Sequence variants of a minibinder against HypA

The target is the bacterial hydrogenase maturation factor HypA.

Target sequence: MHELSISQSIAKTVLEKASEQEAKNILSVEIEIGELTFLNPEQVEFWLEEIFKKTPAKDAKIQIRRIHPQMKCQDCKWQGKINAKDDPLYHTYFFNPHCPQCGSSSLDIKKGRECLVRRIKMSR

Starting binder sequence: NNEEIEIEVLGDTIIVSISEESLRNLSPDKLREFLKNLLYFQKSGAKLLIVRIEDLSGKVYEFAAPITEARELIKRVDKFIKELLSQ

The two are predicted to dock like this:
């Protein structure tokens, strides 16, 4: 299950960084999940709560922030957001966004694929 | 007793934040360990280390260095903390 495996990786990062600082309690964790990962943030939060139950993070406040896709056109250098969810082909192999400025299909993804720990608050 | 530390990860940059209130609650041994533990970020793959200290008035002081110079950064932070806590 994608969410469980990703949640295990996130939890490992959180616990390793807290251990490096000899934390006794982890108070909060902020996580960024890009929309283009297609991960369900509610499922990730559920698995993190389960994984953390017997750790210093058992009472941590978990905050997950969704990151909207941001693109850069390779042809005309346009940069901006694309509302990928408005495309009926979203979540399909036919999803092919075009530059709103020049119509190019050559877009680089600058944001929207993140799955990372942004912030950890802990006490010693 | 408030010994809270905040770690922020921004790409290749690690930001460690602590308040004067938290620093005053650390024993001398724990303060020394806080400073030594900042070296662990050399193993994290980060390129830049930033230490932020908020004094009791809410003013934030920022100390930054490449991760390869973390030991020199820690000396600067230690000196500042000693001056801050001595008033």
């Amino acid at each position: 299950m994608h969410e469980l495996s990703i949640s295990q990786s996130i939890a490992k990062t959180v616990l390793e960084k807290a251990s490096e600082q000899e934390a006794k309690n982890i108070l909060s964790v902020e996580i960024e999940i890009g929309e283009l990962t297609f991960l369900n943030p509610e499922q990730v939060e559920f698995w993190l709560e389960e994984i953390f139950k017997k750790t210093p993070a058992k009472d941590a406040k978990i905050q997950i922030r969704r990151i909207h896709p941001q693109m850069k056109c390779q042809d005309c250098k346009w940069q901006g957001k694309i509302n990928a969810k408005d495309d009926p082909l979203y979540h399909t192999y036919f999803f092919n966004p075009h530059c709103p400025q020049c119509g190019s299909s050559s877009l680089d993804i600058k944001k929207g694929r993140e799955c990372l720990v942004r912030r950890i608050k802990m006490s010693r | 007793n408030n010994e809270e530390i905040e770690i922020e990860v921004l790409g290749d940059t690690i930001i460690v934040s602590i308040s004067e209130e938290s620093l005053r609650n650390l024993s001398p041994d724990k303060l020394r360990e806080f400073l030594k533990n900042l070296l662990y970020f050399q193993k994290s793959g980060a390129k830049l280390l930033i230490v932020r200290i908020e004094d009791l008035s809410g003013k934030v002081y920022e100390f930054a260095a490449p991760i390869t110079e973390a030991r020199e950064l820690i000396k600067r932070v230690d000196k500042f903390i000693k001056e801050l806590l001595s008033q």

All structures and outcomes described here are computed predictions, not experimental measurements.

1. The starting design serves as the first parent, and I5L+E6D alters its first strand. Binder I5 forms a backbone hydrogen bond with target M122 and rests against target R124, while binder E6 lies along target R119 in a salt bridge. Relative to the parent, the pair weakens the predicted association and is dropped. The variant has no reliably modelled position on the target. The shorter aspartate may reach R119 less easily, but this trial does not separate the two mutations.

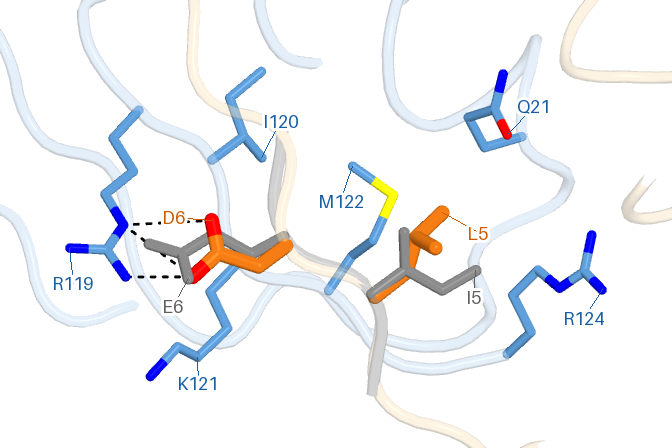
Binder mutations I5L+E6D, with old side chains in gray, new ones in orange, and target residues including R119, M122 and R124 in blue. Dashes in these pictures mark polar contacts in a single prediction; a bond that most other predictions lack is treated as absent in the text.

2. V9F enlarges a residue of the same strand whose contact is a backbone hydrogen bond with target R118. As modelled, the mutation is a large gain for binding, and the variant becomes the parent. F9 keeps the hydrogen bond and sets its ring against target K17, V117 and I120, although binder E4 and K30 give up some contacts. The likely benefit is burial of a nonpolar patch, where a target helix meets a strand, that valine is too short to cover.

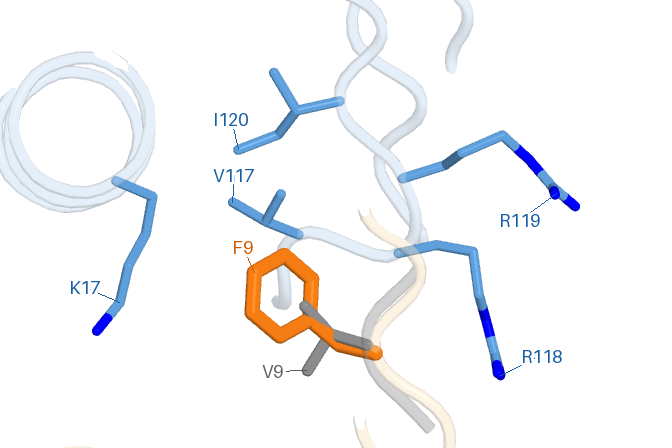
Binder mutation V9F, with target K17, V117, R118 and I120.

3. I7A trims a strand residue that pairs with the backbone of target I120 and leans on target M122. The model estimates that binding is greatly diminished, so I7 stays. Alanine preserves the backbone hydrogen bond but loses the contact with M122. Strand pairing alone therefore seems insufficient here, and a sizeable nonpolar side chain is probably needed to fill the space beside it.

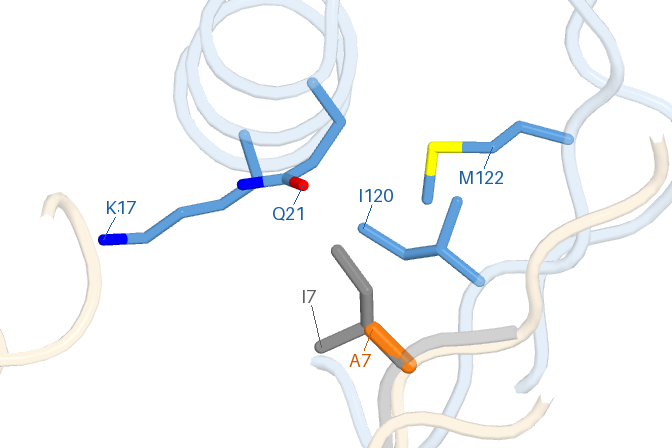
Binder mutation I7A, with target K17, Q21, I120 and M122.

4. E33K reverses a charge in the binder's second helix, where E33 forms a salt bridge with target R124 but also sits near the negative target E22. What the mutation produces is essentially unaltered predicted binding, and the parent is retained. K33 only grazes E22. Losing an attraction and relieving a repulsion may cancel out, or both may be weak to begin with.

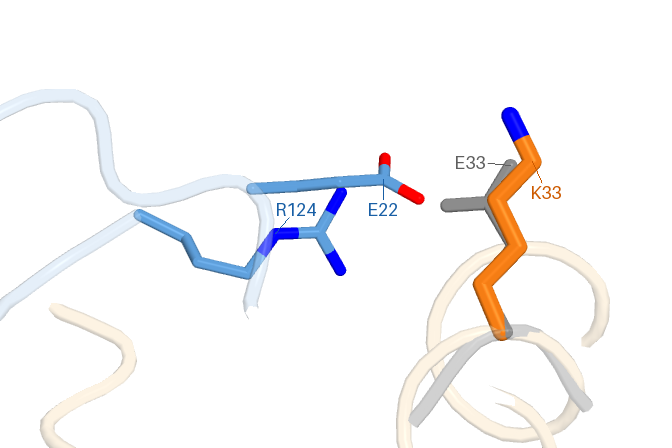
Binder mutation E33K, with target E22 and R124.

5. K30A removes a positive charge from the same helix, one that in this parent lies near the likewise positive target R124. The mutation tends to leave computed binding alone and is not adopted. A30 makes only marginal contact with R124, and the salt bridge from binder E33 to that arginine disappears. The lysine side chain apparently contributes little on balance.

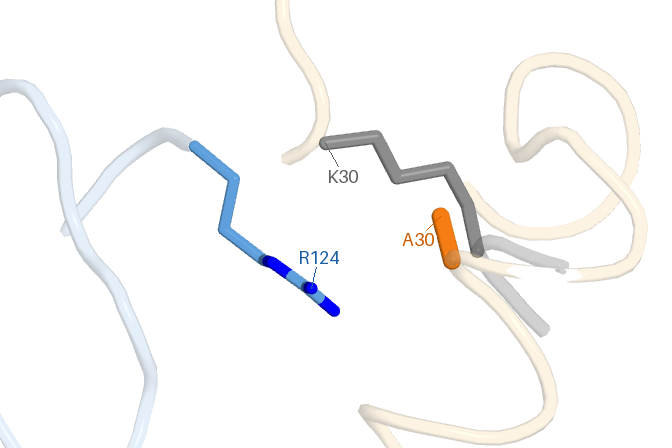
Binder mutation K30A beside target R124.

6. F41L replaces an aromatic residue of the second helix that rests on target Q21. Relative to the parent, the mutation weakens the modelled association, so F41 is kept. Leucine scarcely reaches Q21, although binder I7 now contacts that residue. The broad phenyl ring probably covers this part of the target helix better than a smaller, branched side chain can.

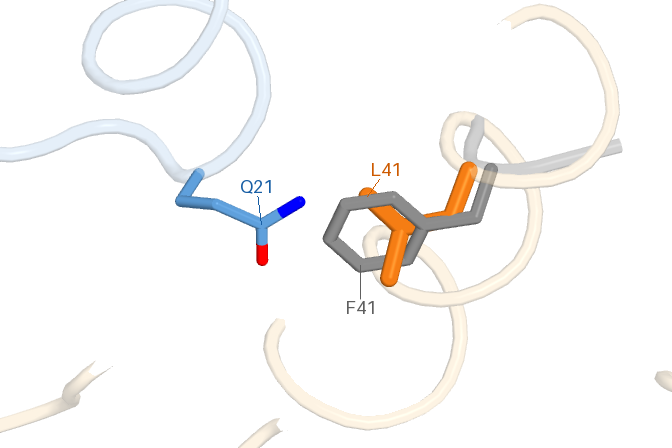
Binder mutation F41L beside target Q21.

7. F9H exchanges the ring that lies against target K17, V117 and I120, on a residue whose backbone pairs with target R118. By the prediction, this is a large loss for binding, and F9 remains. No dependable bound arrangement emerges. Histidine is aromatic but smaller and much more polar than phenylalanine, which suggests that the patch needs a hydrophobic surface and that a flat ring is not enough.

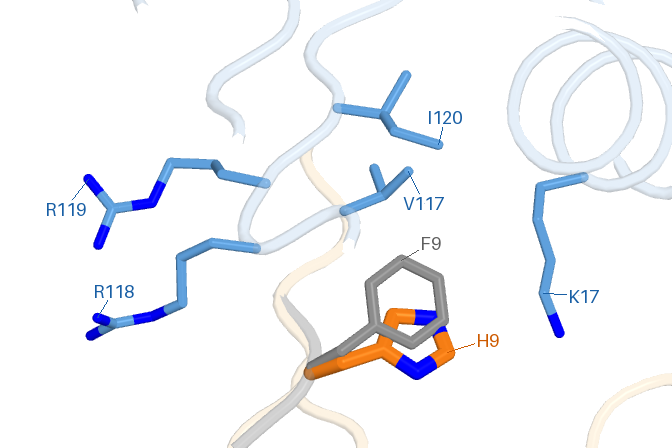
Binder mutation F9H, with target K17, V117, R118 and I120.

8. E8A+N37D changes both strand and helix. Binder E8 lies against target R119 in a salt bridge, and binder N37 has a backbone hydrogen bond to target Q21. The model estimates sharply diminished binding, and the pair is discarded. The complex is too uncertain for new contacts to be read. Alanine cannot form the salt bridge, and aspartate may be repelled by target E20 and E22, so either mutation or both could be responsible.

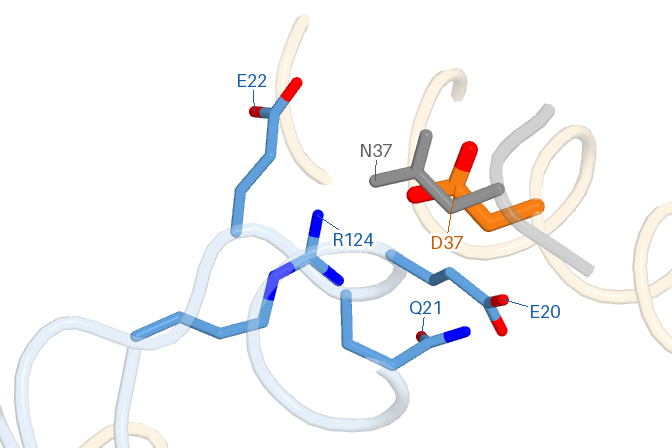
Binder mutation N37D, with target E20, Q21, E22 and R124.

9. E4I+L26M alters a strand residue and a loop residue. Binder E4 touches target L27 and forms a salt bridge with target K121, whereas binder L26 has no consistent contact. What the pair produces is tighter predicted binding, and both mutations join V9F in the new parent. I4 lies against target K121 and S123, while M26 just brushes target R124. That arginine trades its salt bridge with binder E33 for one with binder E3 and regains a backbone hydrogen bond with binder K30, which again sits near target K24. Isoleucine favors strand geometry and can cover the hydrocarbon part of a lysine, a plausible explanation, though neither mutation is tested alone.

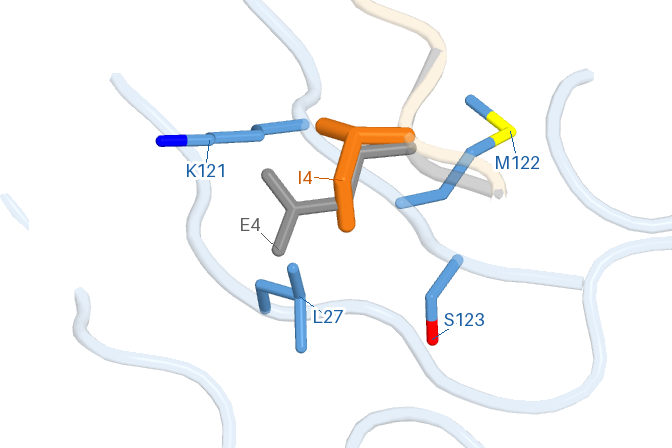
Binder mutation E4I, with target L27, K121, M122 and S123.

10. Y40N puts a small amide in place of a second-helix ring that leans on target E20. This mutation tends to leave predicted binding where it is, and the parent keeps Y40. N40 still contacts E20 and adds a hydrogen bond to its backbone. The polar contact may compensate for the lost ring, or the position may simply matter little.

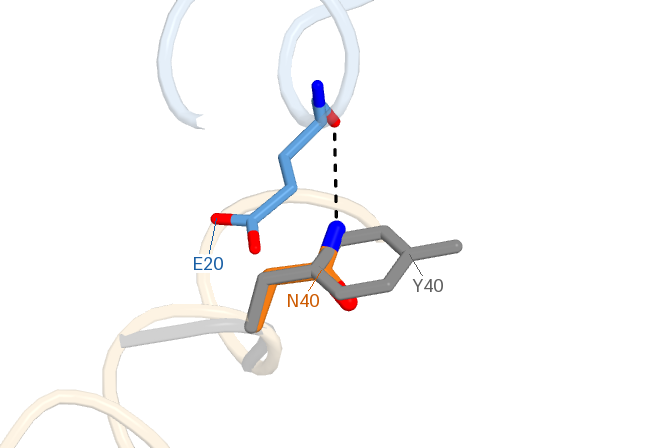
Binder mutation Y40N beside target E20.

11. K30W+F34E changes residues one turn apart in the second helix. Binder K30 sits near target K24 and has a backbone hydrogen bond to target R124, which binder F34 touches only lightly. Relative to the parent, the pair greatly weakens the computed association and is rejected. The binder cannot be placed with confidence, and the modest original contacts do not explain so large an effect. F34 may support the binder's own fold, or tryptophan may be too bulky at position 30.

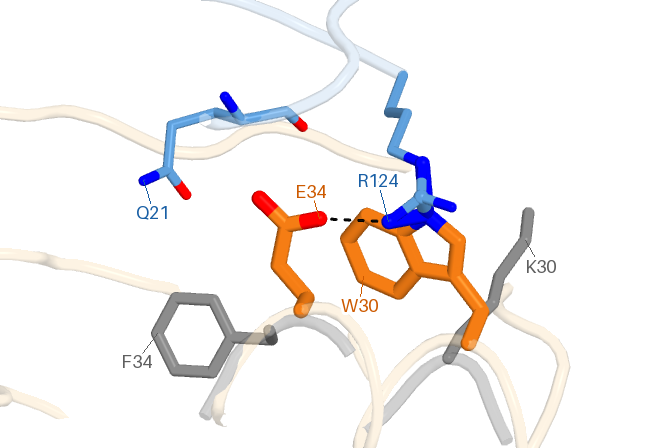
Binder mutations K30W+F34E, with target Q21 and R124.

12. E3Q+E8W removes two negative charges from the strand. Binder E3 meets target R124 through backbone pairing, side-chain contact and a salt bridge, while binder E8 forms salt bridges with target R118 and R119 and rests on the latter. As modelled, the pair makes little difference to binding, and the parent stands. Q3 keeps the pairing and hydrogen-bonds to R124, and W8 lies on R119, against which binder E6 no longer packs. The lost salt bridges appear replaceable, at least when other contacts take their place.

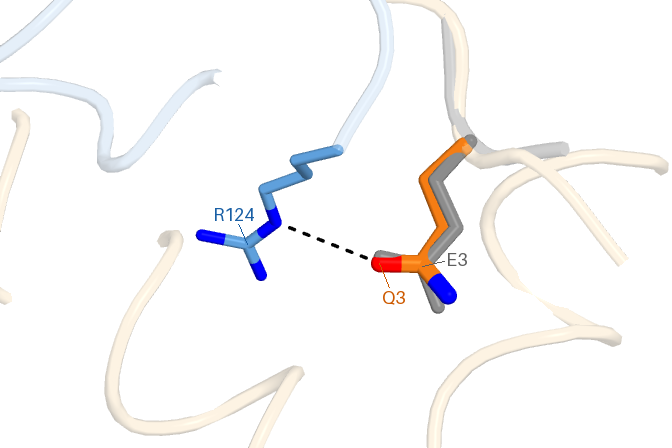
Binder mutation E3Q beside target R124.

13. I5D+I7W replaces two isoleucines on one face of the binder strand. I5 pairs with target M122 and touches target R124, while I7 pairs with target I120 and touches M122. The model estimates that binding falls steeply, and neither mutation is carried forward. No trustworthy complex is obtained. Burying a charge at position 5 and crowding position 7 with a large ring are both plausible causes, and the trial cannot distinguish them.

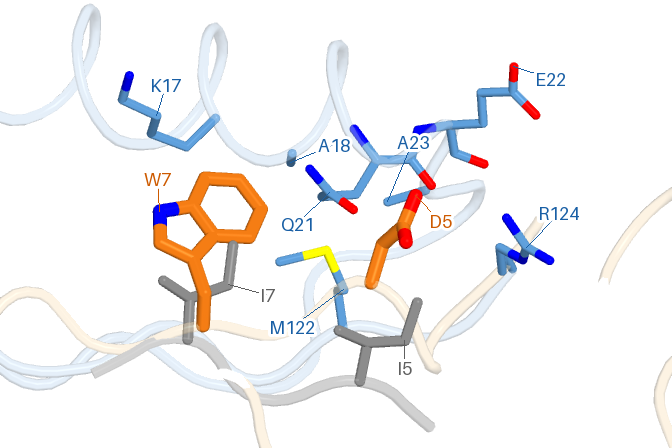
Binder mutations I5D+I7W laid onto the parent's pose, with target residues including K17, Q21, M122 and R124.

14. I5V+F9Y shortens binder I5, which pairs with target M122 and touches target R124, and adds a hydroxyl to binder F9, which covers target K17, V117 and I120. What the pair produces is weaker predicted binding, so the parent is unchanged. V5 retains the contacts of isoleucine. Y9 hydrogen-bonds with target R118 but no longer lies on the nonpolar patch. This points to a poorly accommodated hydroxyl, although a contribution from valine cannot be excluded.

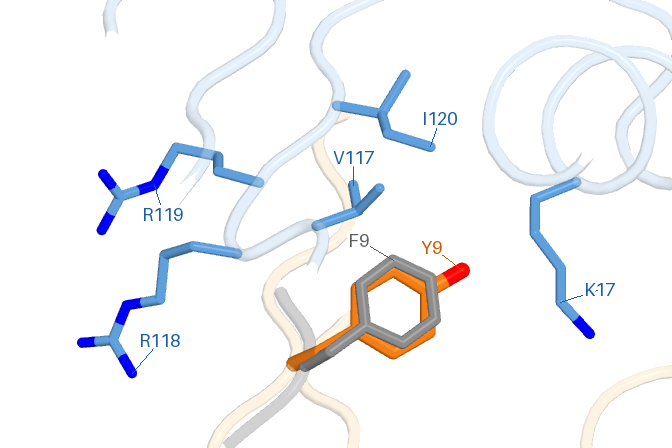
Binder mutation F9Y, with target K17, V117, R118 and I120.

15. I4N+M26E introduces polar residues where binder I4 rests on target K121 and S123 and binder M26 grazes target R124. The pair worsens computed binding severely and is set aside. N4 only brushes R124, E26 has no consistent contact, and the binder shifts. The backbone of binder I5 now pairs with R124 instead of target M122, and binder E3 loses its hold on R124. New contacts, from binder E6 to target K121 and from binder I7 to target Q21, do not compensate. The strand seems to slip out of register, perhaps because asparagine suits a strand poorly, though M26E may share the responsibility.

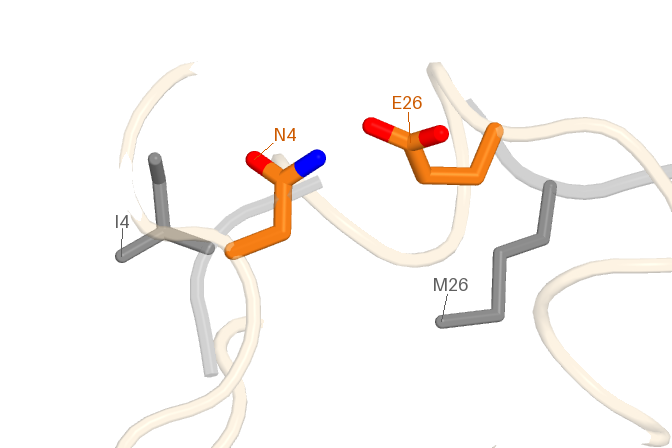
Binder mutations I4N+M26E, with the parent binder laid onto the new pose.

16. I5L, now on its own, changes the branching of the binder residue that pairs with target M122 and leans on target R124. Relative to the parent, it does not appreciably alter the predicted association, and I5 is retained. L5 keeps the pairing and contacts target Q21 and M122, while binder K30 loses its hydrogen bond to R124. This tolerance suggests that E6D drives the loss in trial 1, with the caution that the two trials have different parents.

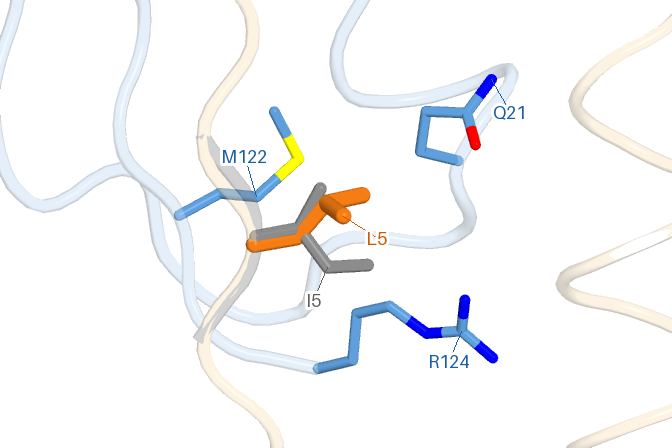
Binder mutation I5L, with target Q21, M122 and R124.

17. N37Y+F41Y places tyrosines at two binder helix positions facing target Q21, which N37 meets through a backbone hydrogen bond and F41 through its ring. By the prediction, the pair is a loss for binding, and it is dropped. Y37 spreads over target E20, Q21 and E22 and hydrogen-bonds to E22, but Y41 hardly meets Q21. As in trial 6, reduced contact at position 41 accompanies the decline and may underlie it, although the effect of Y37 is not isolated.

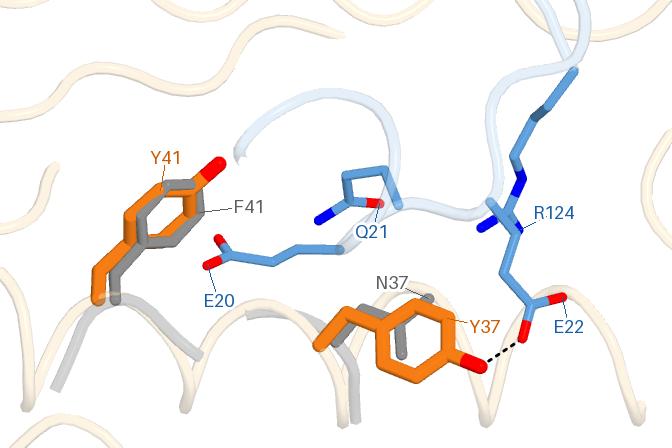
Binder mutations N37Y+F41Y, with target E20, Q21, E22 and R124.

18. K30E reverses the charge of the binder lysine that lies near target K24 and has a backbone hydrogen bond to target R124. The model estimates no real change in binding, so K30 stays. E30 preserves the hydrogen bond and removes the pairing of like charges. Together with K30A, this suggests that charge at position 30 matters little, perhaps because water screens it.

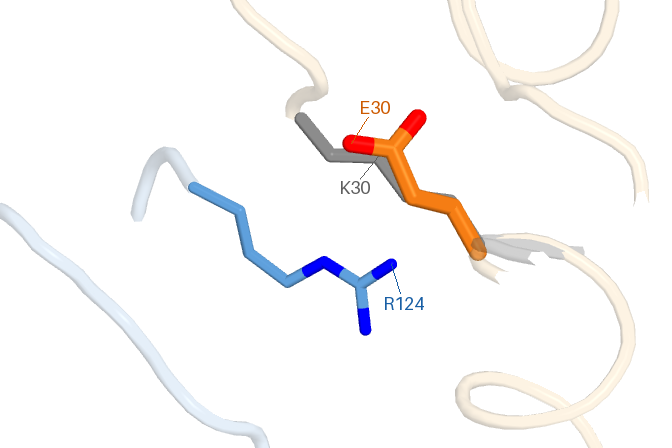
Binder mutation K30E beside target R124.

19. N1E+I7M alters the binder's first residue, which only skims target R124, and binder I7, which pairs with target I120 and rests on target M122. What the pair produces is much the same predicted binding, and it is not adopted. E1 lightly touches target S123. M7 keeps the pairing and reaches target K17, Q21, I120 and M122, while binder I5 gains side-chain contact with M122. Methionine seems an adequate nonpolar substitute, its wider reach perhaps offset by the cost of ordering a flexible chain.

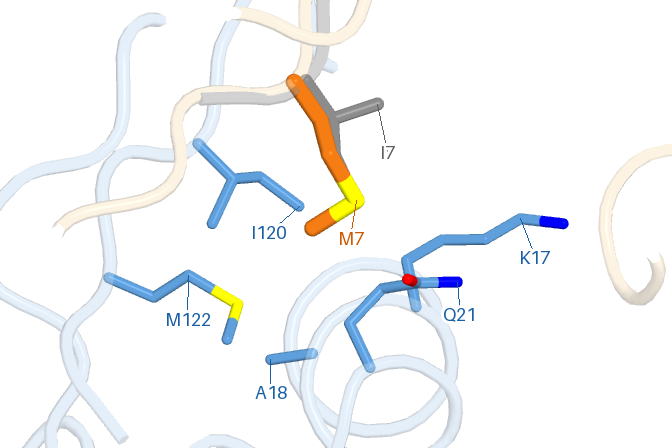
Binder mutation I7M, with target K17, Q21, I120 and M122.

The best design is the parent established in trial 9, which carries E4I+V9F+L26M. It is predicted to bind far better than the starting design, and its interface is modelled with confidence.

Final binder sequence: NNEIIEIEFLGDTIIVSISEESLRNMSPDKLREFLKNLLYFQKSGAKLLIVRIEDLSGKVYEFAAPITEARELIKRVDKFIKELLSQ

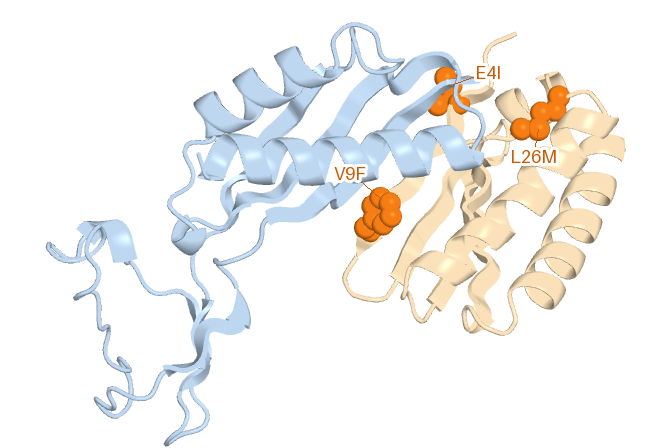
The whole final complex, with the target in pale blue, the binder in pale orange and the side chains that differ from the start as orange spheres.

The predictions favor a binder whose first strand pairs with the HypA strand, with the backbones of binder positions 3, 5, 7 and 9 bonded to target R124, M122, I120 and R118, respectively. Nonpolar side chains appear to secure this pairing. The clearest preference is for phenylalanine at binder position 9, against target K17, V117 and I120. Position 7 calls for a substantial nonpolar residue such as isoleucine or methionine, and position 5 accepts isoleucine or leucine. Isoleucine at position 4 is favored in combination with methionine at 26. In the binder's second helix, phenylalanine at position 41 is the preferred partner for target Q21.

Charge seems to count for less. Binder E6, facing target R119, is probably worth keeping, but E3Q+E8W is tolerated, as are charge reversals at binder positions 30 and 33 and asparagine at 40. The predictions disfavor alanine at binder position 7, valine or histidine at 9, and leucine at 41. On the less certain evidence of paired mutations, they also argue against tyrosine at 9 or 41, tryptophan at 7 or 30, asparagine at 4, alanine at 8, and acidic residues at 5, 26, 34 or 37.